The target is acyl-coenzyme A thioesterase 13 from the legume family, Fabaceae. The site considered here combines a β-strand, a neighboring helix and the loops around them, and the binder is an 88-residue miniprotein. All structures and binding effects described below come from computation, and none is an experimental observation.

The target sequence is: MEDPSLQRVQRRITKLSDGEVEHEIEAVTAKGIRLLQARNGFLLCSYIVHDTVLDENGNWQPGAIATMIDIIGSLAVHSVTPKFNVSVDFTMSFYSTAKVQEEVEIEAKVVGQKGKLTSVIVDIRKKNNGEIIAMGKQWMSSTNVNSSRNQASKL

The starting binder sequence is: HFREINETITFKGKKMRKRFKEVQKNVLYVLLRRFSGSSLSESDLSDDFDKIDKALSGLDPDDDEFKVAVPLSDGTILRQRIVFDDDD

The predicted pose of the binder on its target:
């Protein structure tokens, strides 16, 4: 028995994986992403670093890592707060990177809710040895503007 | 209601510190588009990016921390904090 909010998140991840989203940066970042587990407030995905998201040194581009953190974290928030949510506080730590064709896991967990605010933590680690790549935390605020902007519904 | 957005980016270790210019530039552009929302024009986004990039142009990579506060086109104040943590 699936929650409608979780079904929307699952459909959004499928569209991201296929590159069928309007925002080009999201499409390039998340193409090929695979959903491994999904529950309300929790997403686990895998991703094989694609050659289109490398920096000049052949490493997974940090902007793409940050975008991935934001995408998957926001989807985890949407799974528990289906209204439109915007970031008000974003903390990110970069520990290492990954090379093309390396597989990583992206785990997003909602860790707090207070009023209109929802907090999510995203961890990215190499699948083969658990080496941490990056970590992000967001506080997101729900709003009543999703009908005029339609951005949260596309997530 | 987006009067202030707080963003902290921490670079763990000397390897990541050396990459901070690349990281800051790429992350900044993406986060501006997501934090400012889709209501901003491409011209406004480009202007906001240039303002923040200029504010960060004086960053000394030998410092442990760098802070800027930049008023964006939509009236939001972006507070960005860059942290260098070389400890293992």

In the starting model, the binder's first strand pairs with the target strand through backbone hydrogen bonds to F90, M92 and F94. The binder's first helix lies alongside, running from the target's Y95 and S96, past P62, A66 and T67, to I25 and D70. Each variant is made from the working design, the best so far, and is compared with it.

The first variant, F35V, alters the far end of the binder's helix, where the phenylalanine rests against the target's S87 and F90. The mutation is predicted to destabilize the complex. Valine keeps no steady contact with the target, and a distant salt bridge between binder R19 and target D55 also disappears. The short side chain probably cannot span the gap that the ring fills. F35 stays.

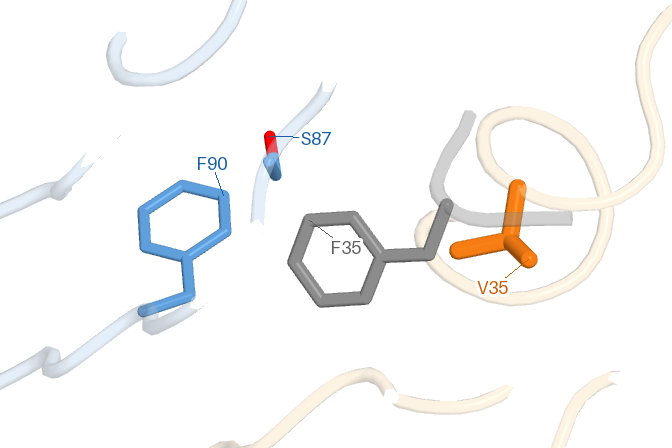
F35V beside target S87 and F90, with the old side chain in gray, the new one in orange and the target's residues in blue. The close-ups each come from a single predicted structure, whose polar contacts are dashed; the discussion ignores those that don't recur across predictions.

Near the other end of the helix, M16T replaces a methionine that lies across the target's F94, Y95 and S96. This variant ranks worse, and M16 is kept. Threonine touches only Y95. Methionine's long, flexible chain seems better able to spread over this surface, and a β-branched residue is also less at home in a helix.

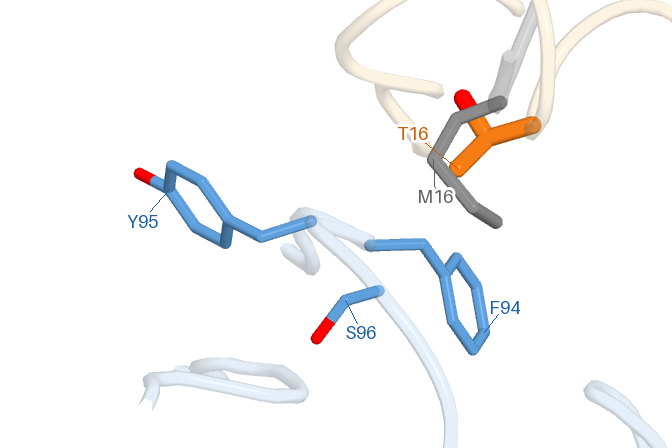
M16T with target F94, Y95 and S96.

F11M falls in the binder's pairing strand, at a residue that only grazes target F94. The calculation favors it, and it enters the working design. Methionine has just as little contact with F94, but the binder shifts on the target, bringing binder E7 against target F90, K12 against S93, and V30 against G63. The benefit therefore looks indirect: a flexible side chain in place of a rigid ring may let strand and helix settle more closely.

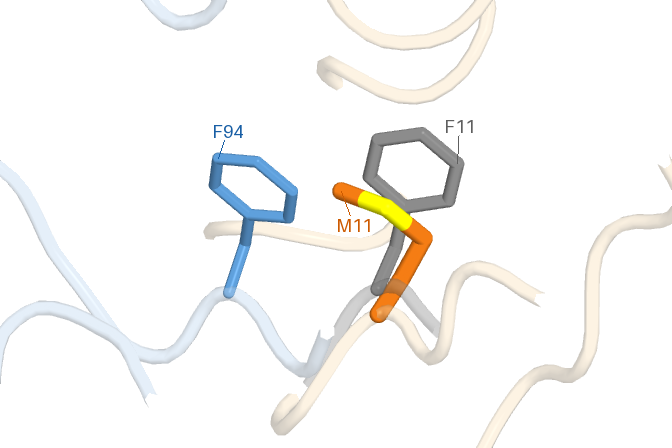
F11M next to target F94.

R33K exchanges one positive residue for another at a helix position that leans on target I25. Affinity is expected to fall sharply, so R33 remains. Lysine still meets I25, and the contacts do not explain the loss. Arginine's flat guanidinium group may offer packing or hydrogen bonding that an amine cannot, but this is conjecture.

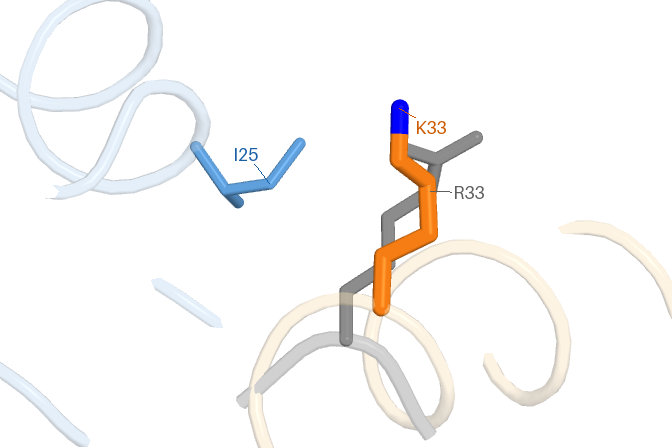
R33K with target I25.

D74V changes a binder loop residue that has no steady contact with the target. The variant is strongly disfavored by the calculation and is dropped. No reliable bound arrangement emerges, so there are no new contacts to inspect. Aspartate often supports turns by hydrogen bonding to nearby backbone, and it may serve the binder's own fold in this way.

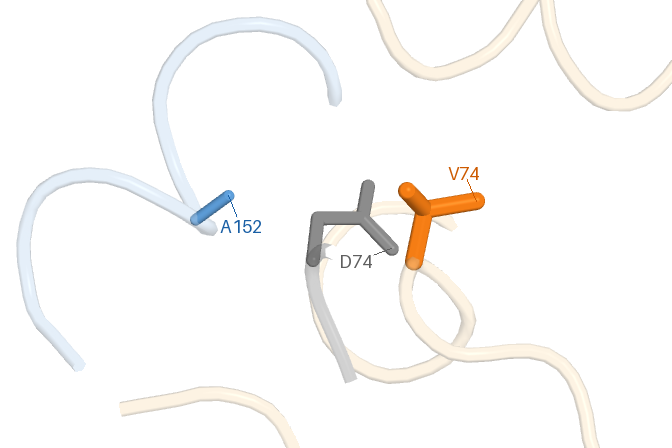
D74V, overlaid on the earlier design's pose, with target A152.

T10S removes a methyl group from the pairing strand. The threonine hydrogen bonds through its backbone to target M92 and F94, and packs against S93. The serine variant ranks far worse and is set aside. All of those contacts survive, while along the helix binder L31 gains target F90 and binder R34 trades packing on E26 for packing on D70. These changes hardly account for so large a penalty. One plausible cause is the loss of β-branching, which helps hold a strand extended.

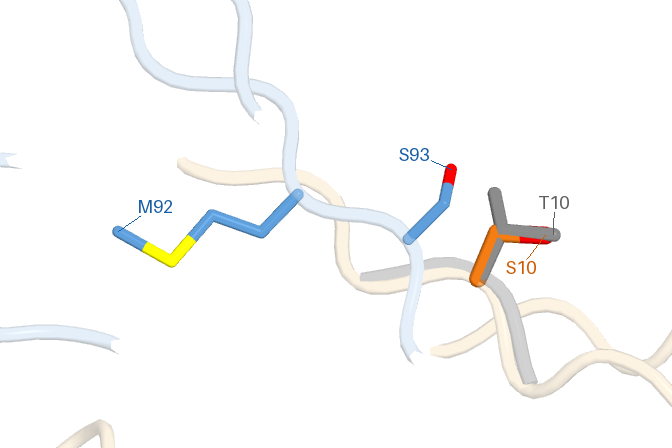
T10S with target M92 and S93.

At the binder's N-terminus, H1Y replaces a histidine that makes no lasting contact with the target. Predicted affinity is essentially unchanged, and the working design keeps H1. Tyrosine finds no steady partner either, which suggests that this position lies outside the interface.

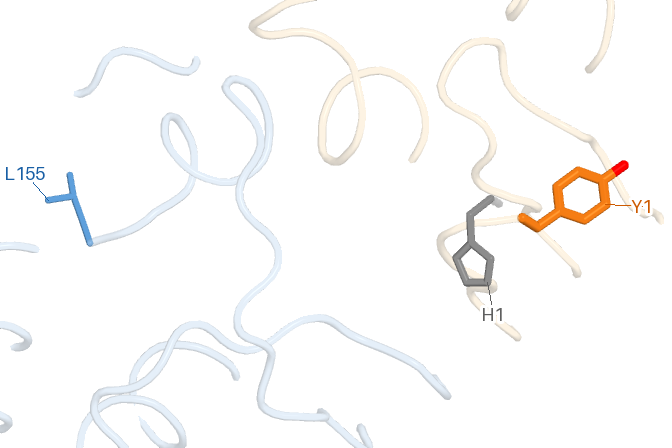
H1Y with target L155.

D74L returns to the loop aspartate that stands clear of the target, this time with a longer side chain that lacks β-branching. It is predicted to destabilize the complex severely and is not adopted. As with valine, the binder cannot be placed with confidence. Since differently shaped hydrophobic residues fare alike, the loss of aspartate's charge or hydrogen bonding is a likelier cause than branching.

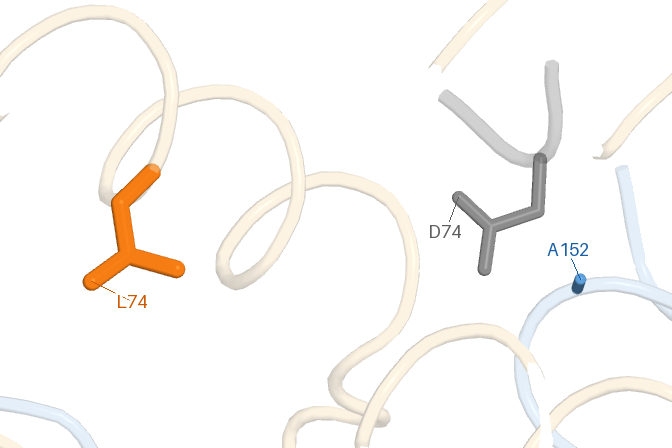
D74L, superimposed on the earlier design's pose, with target A152.

V23S puts a hydroxyl group on the binder's helix where valine nestles against target P62 and F94. The mutation is expected to reduce affinity, and V23 is retained. The binder moves, leaving serine only brushing the target's D55, E56 and P62. Contacts form between binder M11 and target F94, E22 and N57, and N26 and Q61, while those of binder E7 with F90, V30 with G63, and R34 with E26 are lost. The proline and phenylalanine rings appear to need a nonpolar partner to hold the helix in place.

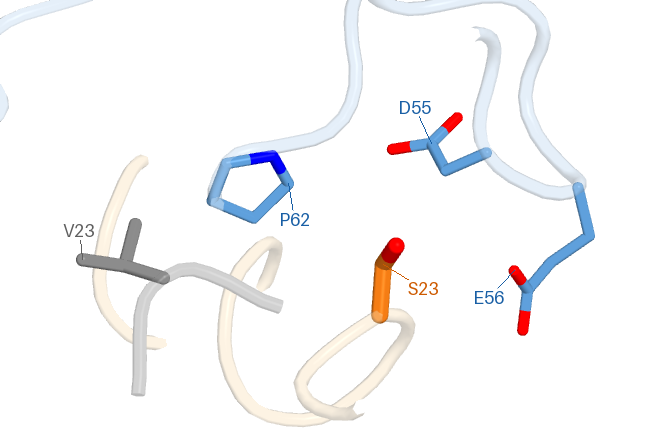
V23S with target D55, E56 and P62, the old binder laid onto the new pose.

M16P revisits the methionine that covers target F94, Y95 and S96. The calculation disfavors proline heavily, and methionine again stays. The variant has no well-defined binding mode. Like threonine, proline lacks methionine's reach, and it has no backbone NH to donate, so it may also distort the helix.

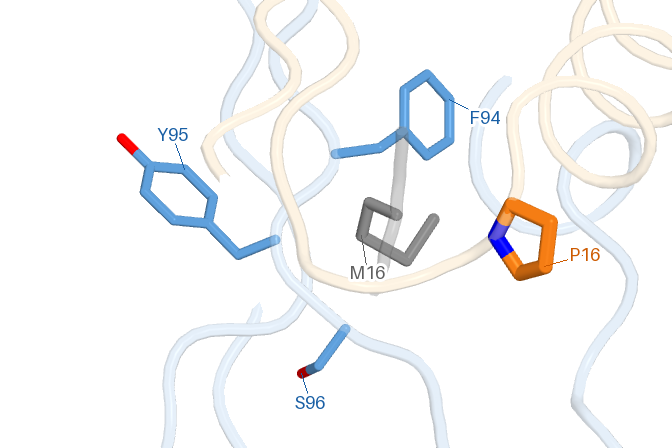
M16P, placed on the earlier design's pose, with target F94, Y95 and S96.

V30D introduces a charge at a helix position that contacts target G63 and T67. The mutation is predicted to stabilize the complex, and it joins F11M in the working design. Aspartate still lies against G63 and now hydrogen bonds to the backbone of target A64. These residues sit at the start of a target helix, where unpaired NH groups and a partial positive charge generally suit a carboxylate, a likely source of the gain. Nearby, binder R34 gives up its packing and salt bridge with target E26, hydrogen bonds to T67 and packs against D70. Binder F35 loses touch with target F90.

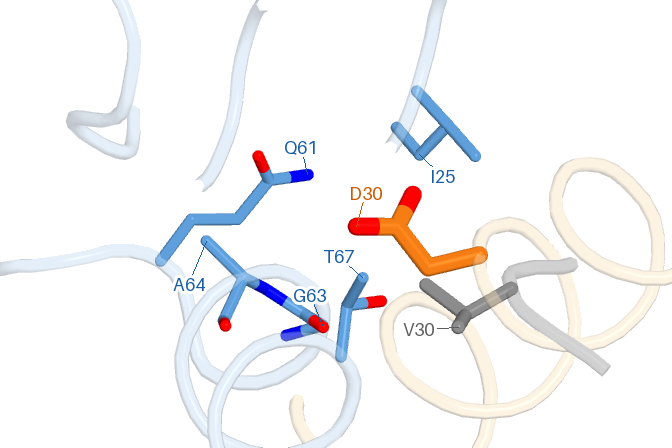
V30D among target I25, Q61, G63, A64 and T67.

T8S alters a strand residue whose backbone hydrogen bonds to target F90 and M92. It ranks much worse, so T8 is preserved. No dependable pose is obtained, although serine has the same backbone groups to offer. The parallel with T10S suggests that this strand relies on its side chains to keep the shape needed for pairing.

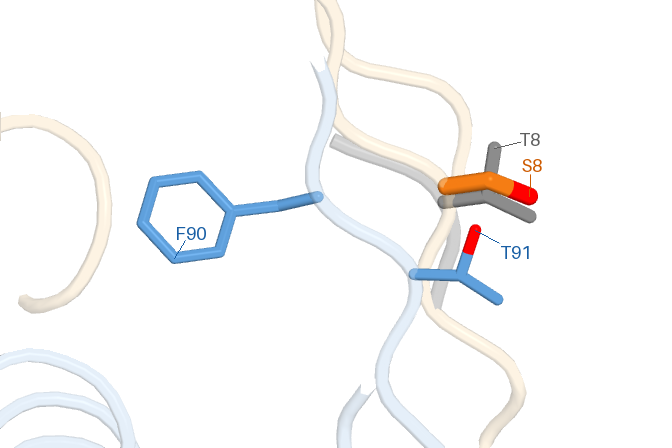
T8S with target F90 and T91.

R34D reverses the charge of a well-connected helix residue. The arginine forms a salt bridge with target D70, hydrogen bonds to T67, packs against both, and makes a backbone hydrogen bond with target H23. A large reduction in affinity is expected, and R34 is kept. The model gives no convincing placement for the variant. Aspartate is probably too short to maintain this network, and it would bring negative charge toward D70. The same residue that suits the start of the target helix thus seems ill matched one binder turn away.

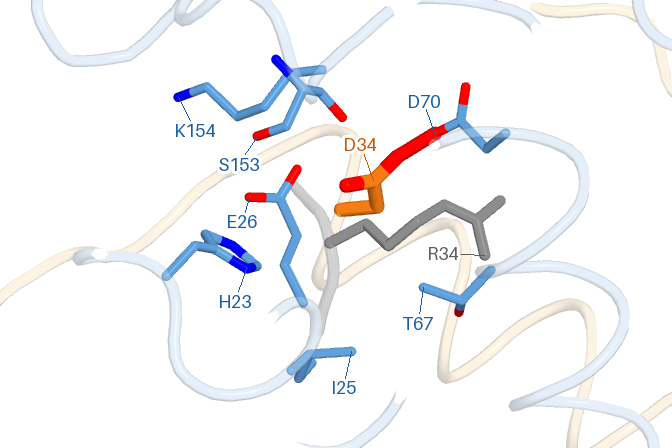
R34D with target H23, I25, E26, T67 and D70 among the residues drawn.

T10I is another change to the threonine that pairs with target M92 and F94 and lies against S93. Isoleucine is favored by the calculation and is carried forward. The backbone hydrogen bonds and the S93 contact persist, and the side chain now reaches target T91. Elsewhere, binder F35 regains target F90, binder R33 and S36 form backbone hydrogen bonds with target H23, and binder I9 loses M92. The order of serine, threonine and isoleucine suggests that this position benefits from β-branching and nonpolar bulk, and does not need a hydroxyl.

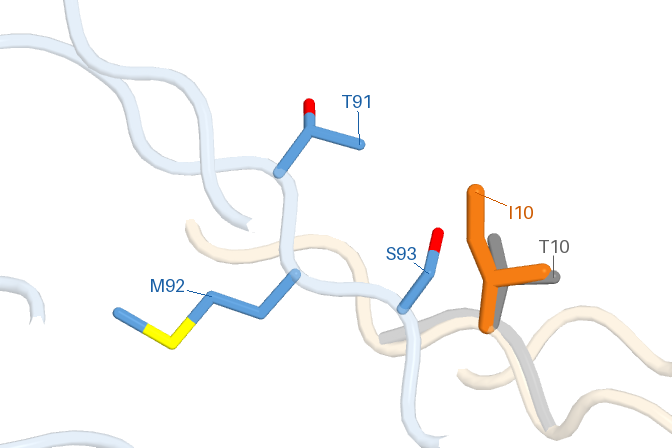
T10I with target T91, M92 and S93.

V23Q places a longer, polar side chain where valine meets target P62 and F94. This variant is predicted to destabilize the complex greatly, and valine remains. Glutamine leaves both rings to pack against and hydrogen bond with target D55. The strand contacts change too: binder N6 pairs with target V88, I9 meets M92, and M11 meets F94, but binder I5 loses F90, and T8 and I10 both lose T91. As with serine, new polar contacts apparently cannot repay the loss of compact hydrophobic packing.

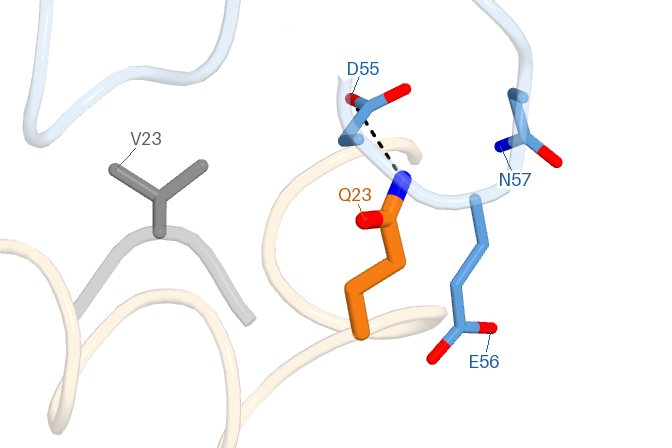
V23Q with target D55, E56 and N57, the old binder overlaid on the new pose.

The best design overall is T10I/F11M/V30D. It ranks far better than the starting binder, and its interface is predicted with confidence.

Its sequence is: HFREINETIIMKGKKMRKRFKEVQKNVLYDLLRRFSGSSLSESDLSDDFDKIDKALSGLDPDDDEFKVAVPLSDGTILRQRIVFDDDD

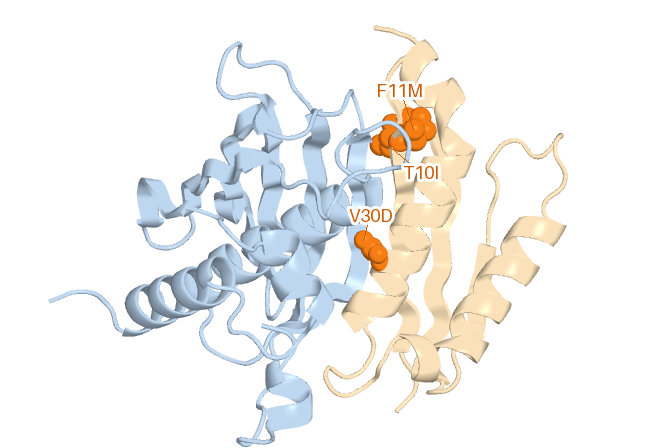
The final complex, with the target in pale blue, the binder in pale orange and the side chains that differ from the start as orange spheres.

For this target, the predictions favor a binder that pairs a strand with target F90, M92 and F94 and lays a helix beside it. The strand does best with β-branched residues, threonine at binder position 8 and isoleucine at 10, over the target's T91 and S93, while methionine at 11 seems to help the overall fit. The helix needs nonpolar side chains sized to their sites: a long methionine at 16 for target F94, Y95 and S96, a compact valine at 23 for P62 and F94, and phenylalanine at 35 for F90. Its favored charged residues are aspartate at 30 for the backbone of target A64, arginine at 33 against I25, and arginine at 34 for T67 and D70.

The predictions argue against serine at binder positions 8 and 10, threonine or proline at 16, polar residues at 23, lysine at 33, negative charge at 34 and a shortened side chain at 35. They also argue against hydrophobic replacements for binder D74, even though that residue makes no steady contact with the target.